# An antibody Fv against a DUF718 domain protein

Target, a DUF718 domain-containing protein from Alphaproteobacteria: MAGFISTVRFLVKEECVDEFIRMHNSPDGINQKGIGIKQYMTQTGDRTFTWIGLFESEDQIAGLRPHLVGELDKIRDLLDEISSEVGLTDPASGPVIWTS

Starting antibody Fv: VH: QVQLVESGPGLVQPSQSLSITCTVSGFSLTKHLIHWVRQSPGKGLEWLGVIFAAGSLDYNAAFISRLSITKDNSKSQVFFKMNSLQPNDTAVYYCDRGRSDKDKAAYWGQGTLVTVSA VL: DVLMTQSPLSLPVSLGDQASISCRSSQTVANRLGNYQLEWYLQKPGQSPKLLIYKASNRAYGVPDRFSGSGSGTDFTLKISRVEAEDLGVYYCFQNDPTSFTFGGGTKLEIK

The predicted pose of the binder on its target:
């Protein structure tokens, strides 16, 4: 059961939206290697996406961070800056305070 | 004015490789993906593969073992190579600019006929 | 793999008739932000395909209003309200989605 959730928001370059979607749906693509967590990539607007990772704990994230950064590195060229203050990615994470 | 033009060899002997160049103008290959499609005589359209704006590739599973697509953004050219041609690979080969959500039109080359001798 | 099945394979008509062409997908066509990623093309003899409809129901630039597209999920329809000679040719549906780029088998619209 997830005890900790992490999210990352992205703004994808207009010309790269289809490529971004394909890379997350290709057998050889992004986040296809099993790492023991459930992940989602959801499209929230024309060029906006949110990655969601379900972790048992914050410690699990620390152990997986090198892999997760490596996967992010594969898509950096497809991203626009969200803003000068936020940069390419907008992470947020925290403990689960309720589940149904 | 958006234009795509395929340039190919016309005639290929069995078991040889096919190379076709798609030369584009009026847009940048860094901003648009390019599909490759073929049509055998009297048959329907068959999607072969795509090269995306940032360079990712996807191929029709039936062709993946013998097809490669590359491009040179600075020359505005996309390169299509298919190995081990047989007579049933005789077709008109097209490159086309993929449609994005903002496009209200599609842009195709006129196609190039490739005949594989029997 | 997604299969796109068109019917009929051949549709003989008289000029001025209404025509209806069906496209059925083996899986739900991708619906991104309320838009089905389904297109219709017309290929006239000796020509490259020309876009008629995008996102299932939007007419492409320069396409007459006698062409209309509809449908959802797995079932899509192209209608021509009054067939003209310039409409003759082969119609293809296409799934324009990066997870499954696929053409239908085609429907030939011809004079009976």
């Amino acid at each position: 059961m997830a005890g900790f959730i992490s999210t990352v928001r992205f703004l994808v370059k207009e010309e790269c939206v289809d490529e971004f979607i394909r890379m997350h749906n290709s057998p050889d693509g992004i986040n296809q290697k099993g790492i023991g967590i459930k992940q989602y990539m959801t499209q929230t607007g024309d060029r906006t996406f949110t990655w969601i990772g379900l972790f048992e704990s914050e410690d699990q994230i620390a152990g997986l961070r090198p892999h997760l950064v490596g996967e992010l590195d594969k898509i950096r060229d497809l991203l626009d800056e969200i803003s000068s203050e936020v940069g390419l990615t907008d992470p947020a994470s925290g403990p689960v305070i309720w589940t149904s | 004015q958006v234009q795509l033009v395929e340039s190919g060899p016309g005639l290929v002997q069995p078991s040889q490789s096919l190379s076709i160049t798609c030369t584009v103008s009026g847009f940048s290959l860094t901003k648009h993906l390019i599909h490759w499609v073929r049509q055998s005589p009297g048959k329907g359209l068959e999607w072969l593969g795509v090269i995306f704006a940032a360079g990712s590739l996807d191929y029709n599973a039936a062709f993946i073992s013998r097809l490669s697509i590359t491009k040179d953004n600075s020359k505005s050219q996309v390169f299509f190579k298919m190995n081990s041609l047989q007579p049933n690979d005789t077709a008109v080969y097209y490159c086309d600019r993929g449609r994005s959500d903002k496009d209200k039109a599609a842009y195709w080359g006129q196609g190039t006929l490739v005949t594989v001798s029997a | 793999d997604v299969l796109m099945t068109q019917s009929p394979l051949s549709l003989p008509v008289s000029l001025g008739d209404q025509a209806s062409i069906s496209c059925r997908s083996s899986q739900t066509v991708a619906n991104r932000l309320g838009n089905y990623q389904l297109e219709w093309y017309l290929q006239k003899p000796g020509q490259s395909p020309k876009l008629l409809i995008y996102k299932a129901s939007n007419r492409a630039y320069g396409v007459p209003d006698r062409f209309s597209g509809s449908g959802s999920g797995t079932d899509f329809t192209l209608k021509i309200s009054r067939v003209e000679a310039e409409d003759l040719g082969v119609y293809y549906c296409f799934q324009n989605d990066p997870t499954s780029f696929t053409f239908g088998g085609g429907t030939k619209l011809e004079i009976k």

The site centered on a target helix carrying D18, E19, I21, R22, M23 and N25. An acidic loop with E14 and E15 led into it, and a loop with S26, D28 and G29 followed. Nearby lay Q43 on a strand, G45 and D46 in a loop, and D77 and L78 on another helix. The starting heavy chain (HC) met E14, E15, D18, E19 and R22, while the light chain (LC) reached from the central helix to Q43 and G45.

Antibody residues are marked HC or LC and numbered sequentially along each chain, and unmarked residues belong to the target. Each variant was built on and compared with the parent, the best design up to that point. Every structure and binding effect described here was computed, and none was measured.

## The heavy chain at R22 and E15

HC D58A, in CDR-H2, gave a higher predicted affinity and became the parent. The aspartate had packed against R22 and formed a salt bridge with it, whereas alanine kept only the packing. The contacts alone did not explain the gain. An ion pair must repay the cost of stripping water from its charges, and this one may not have done so, particularly on a largely acidic surface.

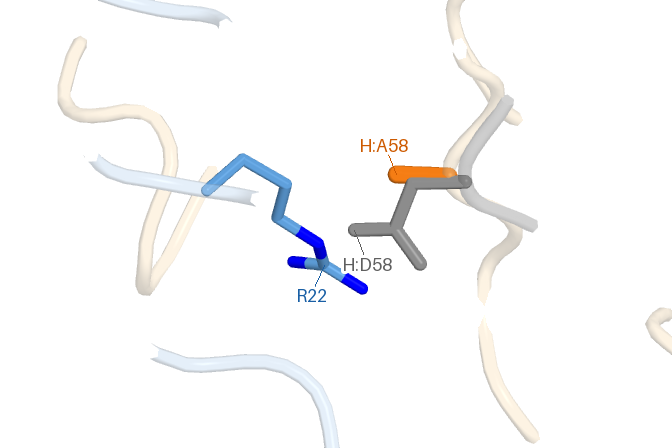
HC D58A beside R22, with the old side chain in gray, the new one in orange and target residues in blue. In every panel, a dashed line is a polar contact in that particular model; the text follows the consensus of the predictions, so the two can differ.

With HC K31H, in CDR-H1, predicted affinity was far lower. Lysine had both packed on E15 and formed a salt bridge with it. Histidine retained the packing without the bridge, and LC P98 also lost its packing on R22. Being shorter and mostly uncharged at neutral pH, histidine was probably a poor replacement for a flexible cation facing the acidic loop.

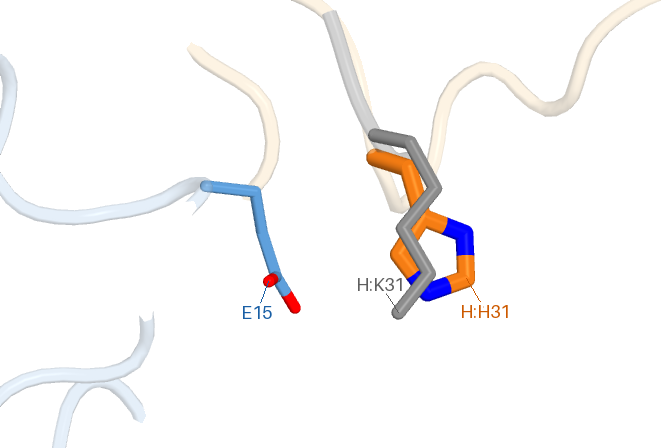
HC K31H next to target residue E15.

## CDR-H2 along the central helix

HC F52W came out far behind in the prediction. The parent's phenylalanine lay against D18, E19 and R22, where the hydrocarbon portions of charged side chains can provide a seat for a ring. The tryptophan variant had no reliable modelled pose, so its contacts could not be read, but the larger indole may have been too bulky for that seat.

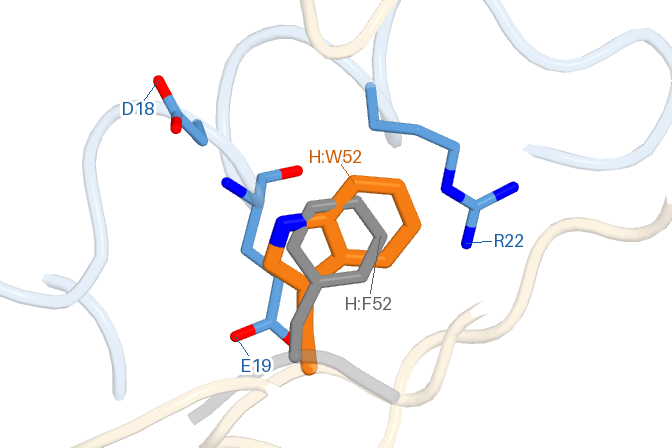
HC F52W with target residues D18, E19 and R22.

HC A54R left predicted affinity about the same. Alanine had offered a backbone hydrogen bond to E19. Arginine preserved it and added packing on C16, E19 and L78, while HC L33 came to rest against D18. The new charge found no salt bridge, which may be why the extra contact brought no clear benefit. The substitution was not kept at this stage.

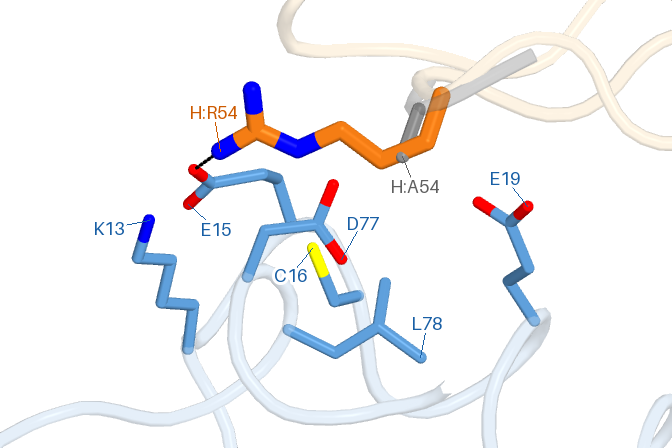
HC A54R among target residues K13, E15, C16, E19, D77 and L78.

For HC K31F + HC A54F + HC A58W, the prediction gave a much lower affinity. The parent used these positions for the E15 salt bridge, a backbone hydrogen bond to E19 and packing on R22. With aromatic rings at all three, the complex could not be modelled with confidence. Lost charge and crowding were both plausible causes, and neither could be separated from the other.

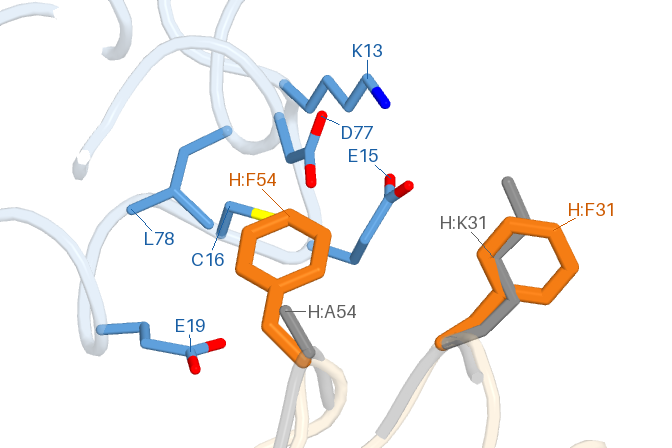
HC A54F and HC K31F, laid onto the parent's pose, near K13, E15, C16, E19, D77 and L78.

## Around the rim of the site

The variant HC A58D + HC D101S + LC N31P came out behind the parent in the prediction. The restored aspartate packed on R22, as alanine had, without recovering its original salt bridge, and HC L57 gained a backbone hydrogen bond to R22. Neither HC 101 nor LC 31 touched the target steadily before or after. The result agreed with the earlier preference for alanine at HC 58, although the other substitutions could have altered their loops.

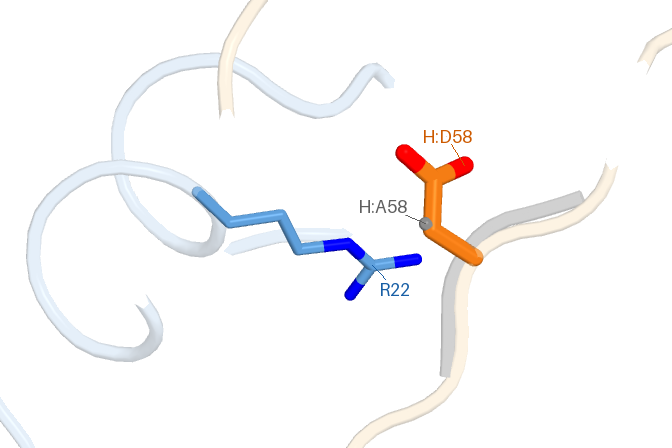
HC A58D beside target residue R22.

Predicted affinity was far lower for HC K31N + HC S56H + LC L33N. Asparagine at HC 31 gave up the salt bridge and only grazed E15. Histidine at HC 56 kept the serine's hydrogen bonds and packing with E19 and also reached M23. LC L33 had packed on Q43, G45 and D46; its replacement packed on G45 alone and hydrogen-bonded to D46 and the G45 backbone. The new polar contacts evidently did not make up for what was lost. Removal of the lysine was a likely contributor, given HC K31H, but was not isolated here.

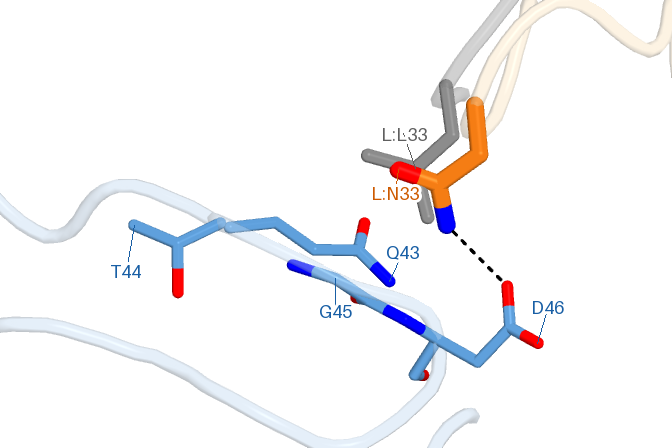
LC L33N with target residues Q43, T44, G45 and D46.

## The CDR-H2 turn and its neighbors

HC S56F came out ahead in the prediction and was carried forward. Serine had contacted only E19, through packing and through side-chain and backbone hydrogen bonds. Phenylalanine surrendered the side-chain bond, kept the backbone one, and spread across E19, R22, M23, S26, D28 and G29. Covering the end of the helix and the following loop with a broad nonpolar ring was apparently worth more than the hydroxyl's bond.

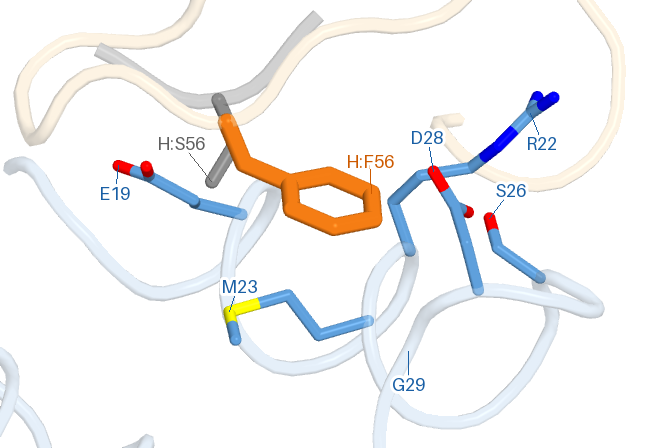
HC S56F against target residues E19, R22, M23, S26, D28 and G29.

Next door, HC G55Y made predicted affinity much lower. The glycine had hydrogen-bonded to E19 through its backbone, and with tyrosine no dependable pose emerged. A large ring at this point in the turn may have crowded the helix or distorted the backbone that held E19.

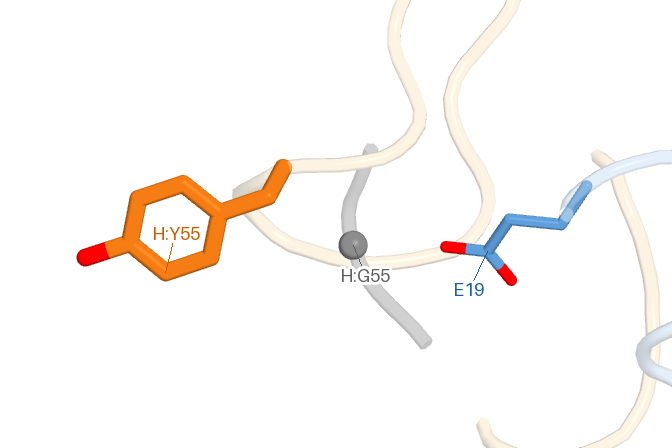
HC G55Y, laid onto the parent's pose, near target residue E19.

HC T30Q + HC A54G + LC P98F also fell far behind in the prediction. In the parent, HC T30 brushed E15, HC A54 made its backbone bond to E19, and LC P98 in CDR-L3 packed on D18, I21 and R22 with a backbone hydrogen bond to R22. The variant's placement on the target was uncertain. Replacing a compact, rigid proline so close to the helix was a plausible cause, though glycine could also have loosened CDR-H2.

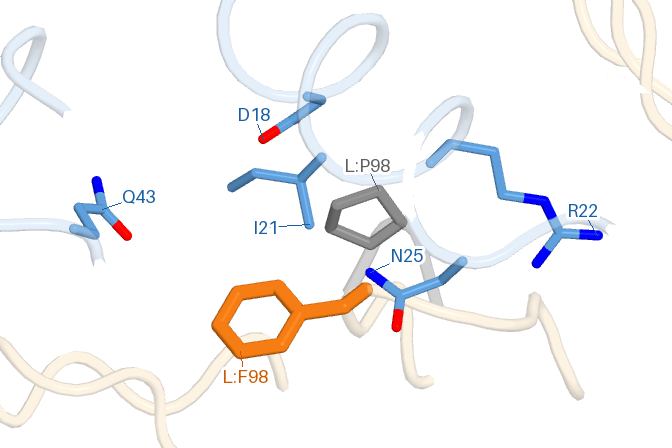
LC P98F with target residues D18, I21, R22, N25 and Q43.

## The acidic patch and the heavy-chain loops

With HC L33M + HC A54R + HC D101N, predicted affinity was higher, and this variant became the parent. Methionine at HC 33 packed on D18, which leucine had only skimmed. Arginine at HC 54 kept the backbone bond to E19, packed on E15, C16, E19 and L78, and now formed salt bridges with E15 and D77, despite lying near the like charge of K13. HC A53 lost its packing on E15, and HC 101 still made no steady contact.

Arginine alone had made little difference in an earlier parent, so the gain could not be assigned to it. Its new bridges may have depended on the accompanying substitutions or on HC F56, and removing a negative charge at HC 101 may itself have suited this acidic target.

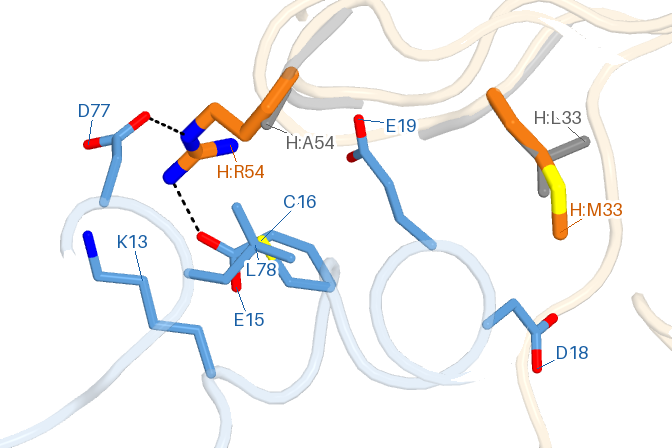
HC A54R and HC L33M among target residues K13, E15, C16, D18, E19, D77 and L78.

The prediction placed HC F52W + HC A53S + HC A58L far behind. These positions had supplied the ring on D18, E19 and R22, a glancing touch on E15 and E19, and packing on R22, respectively. No trustworthy complex was obtained. Since HC F52W had already done the same by itself, tryptophan could have accounted for the loss, leaving the other two substitutions unjudged.

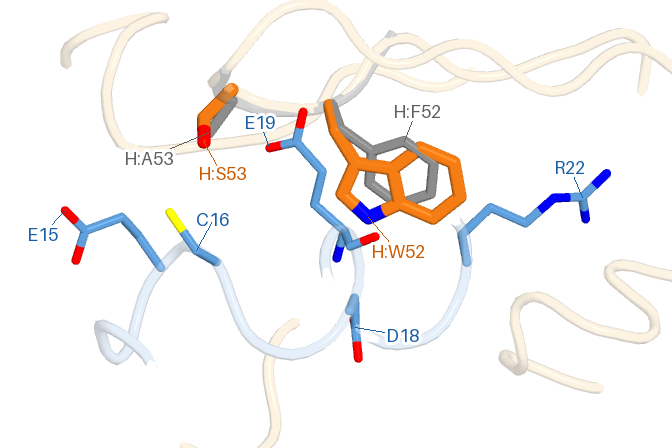
HC F52W and HC A53S, laid onto the parent's pose, near E15, C16, D18, E19 and R22.

HC K102N, in CDR-H3, produced essentially no change in predicted affinity and was not retained. The lysine had formed a salt bridge with E14 in the starting design but hardly reached it in this parent. Asparagine made a hydrogen bond to E14 instead. This peripheral contact seemed to matter little, in contrast to the lysine at HC 31.

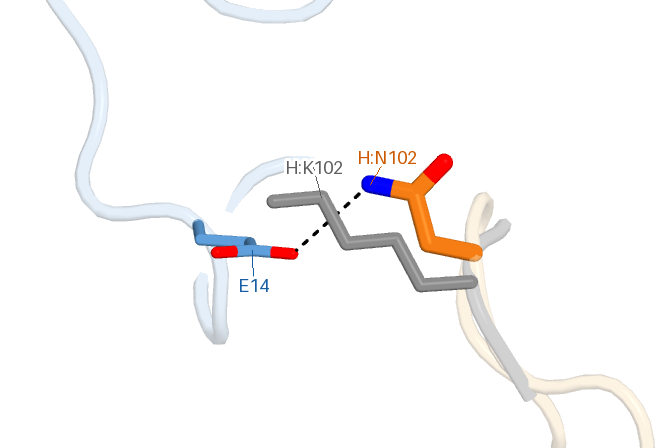
HC K102N beside target residue E14.

## Side-chain size over E19 and R22

HC G55S came out about level with the parent in the prediction, and glycine stayed. Serine preserved the backbone hydrogen bond to E19 and added no contact. Set beside the tyrosine result, this suggested that the position needed a small residue rather than glycine specifically.

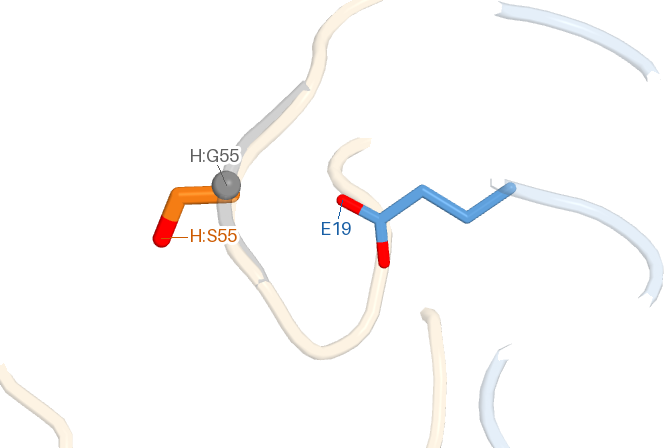
HC G55S next to target residue E19.

Tried alone on the current parent, HC F52W again gave a far lower predicted affinity. This time there was a pose to inspect. Tryptophan packed on E19 and R22 but lacked the phenylalanine's contact with D18, and HC A58 no longer packed on R22. The larger ring thus appeared to sit less well and to disturb its neighbor.

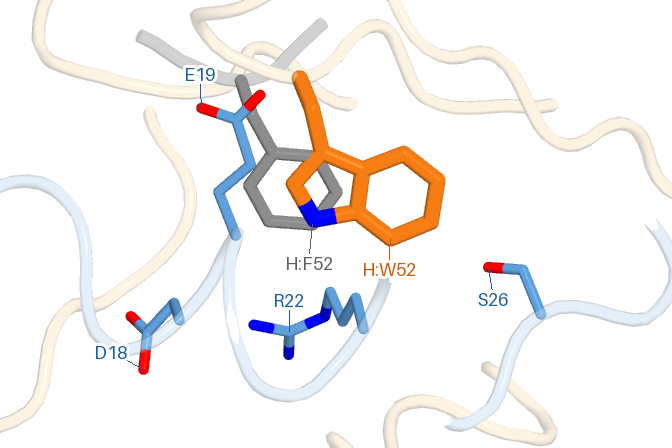
HC F52W with target residues D18, E19, R22 and S26.

HC F56S + HC A58D + HC N101R trailed the parent by a wide margin in the prediction. Serine made a hydrogen bond to E19 but lost the ring's broad packing and the backbone bond. Aspartate, like alanine, simply packed on R22. Arginine at HC 101, where asparagine had made no steady contact, packed on D46 and formed salt bridges with E14 and D46, close to the positive R47.

Elsewhere, HC A53 regained its packing on E15, while HC R54 moved away from K13 and lost both its E15 bridge and its backbone bond to E19. New ion pairs at the rim apparently could not compensate for a loosened CDR-H2.

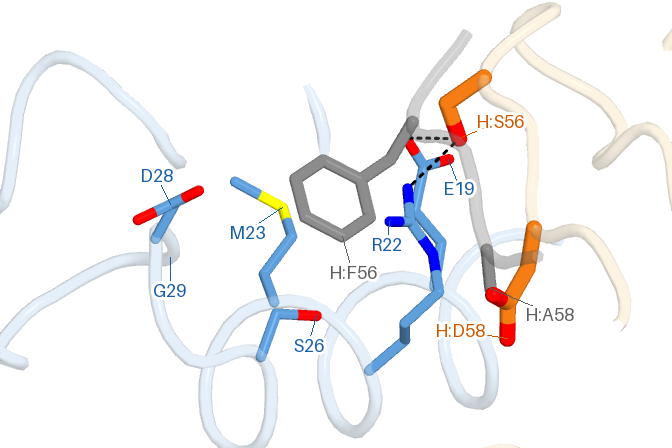
HC F56S and HC A58D with target residues E19, R22, M23, S26, D28 and G29.

Predicted affinity was much lower with HC F56Q. Glutamine kept the backbone bond to E19 and packed on E19 and M23, but left R22, S26, D28 and G29, which the ring had covered. HC G55 lost its own bond to E19 as well. This single substitution suggested that the ring both supplied contact surface and helped to seat the turn.

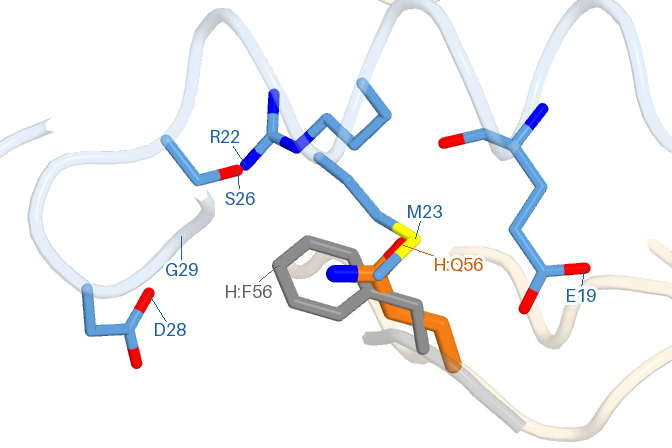
HC F56Q against target residues E19, R22, M23, S26, D28 and G29.

HC F52M + HC R54Q + HC F56L came out far behind in the prediction. The variant replaced both rings on the helix with aliphatic side chains and removed the charge that paired with E15 and D77. It yielded no credible pose. Nonpolar character at HC 52 and HC 56 was not enough in this combination, although the share of each substitution remained unknown.

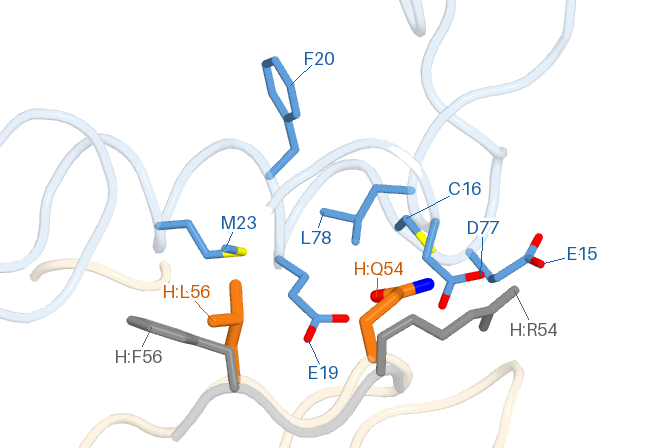
HC R54Q and HC F56L, laid onto the parent's pose, near E15, C16, E19, F20, M23, D77 and L78.

## The assembled interface

The best design overall carried HC L33M + HC A54R + HC S56F + HC D58A + HC D101N, with the light chain unchanged. Its predicted affinity was far higher than that of the starting Fv, and its interface was modelled with confidence.

Final Fv: VH: QVQLVESGPGLVQPSQSLSITCTVSGFSLTKHMIHWVRQSPGKGLEWLGVIFARGFLAYNAAFISRLSITKDNSKSQVFFKMNSLQPNDTAVYYCDRGRSNKDKAAYWGQGTLVTVSA VL: DVLMTQSPLSLPVSLGDQASISCRSSQTVANRLGNYQLEWYLQKPGQSPKLLIYKASNRAYGVPDRFSGSGSGTDFTLKISRVEAEDLGVYYCFQNDPTSFTFGGGTKLEIK

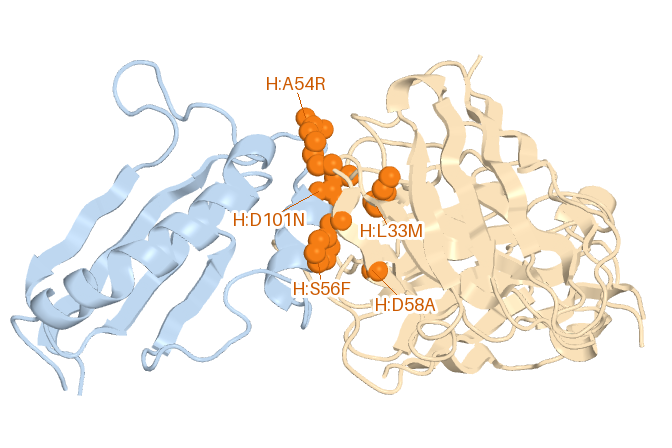
The whole final complex, with the target in pale blue, the binder in pale orange and side chains that differ from the start as orange spheres.

## What this target wants from a binder

The predictions favored a CDR-H2 fitted closely to the central helix. That meant phenylalanine at HC 52 over D18, E19 and R22, and another at HC 56 reaching across M23 to the following loop. The backbone of HC 54 to HC 56 held E19, with a small residue, glycine or serine, at HC 55. Alanine was preferred to aspartate at HC 58, even opposite R22.

Toward the acidic patch, the predictions favored lysine at HC 31 paired with E15. Arginine at HC 54, bridging E15 and D77, methionine at HC 33 on D18 and neutral asparagine at HC 101 were supported only as a group. LC P98 on the helix and LC L33 on Q43 and G45 were reasonable to preserve, though each was changed only alongside other substitutions.

The changes to avoid, by these predictions, were tryptophan at HC 52, a bulky ring at HC 55, loss of the positive charge at HC 31 and a polar replacement for the ring at HC 56. Additional hydrogen bonds or salt bridges at the rim did not offset the loss of these central contacts in the modelled complexes.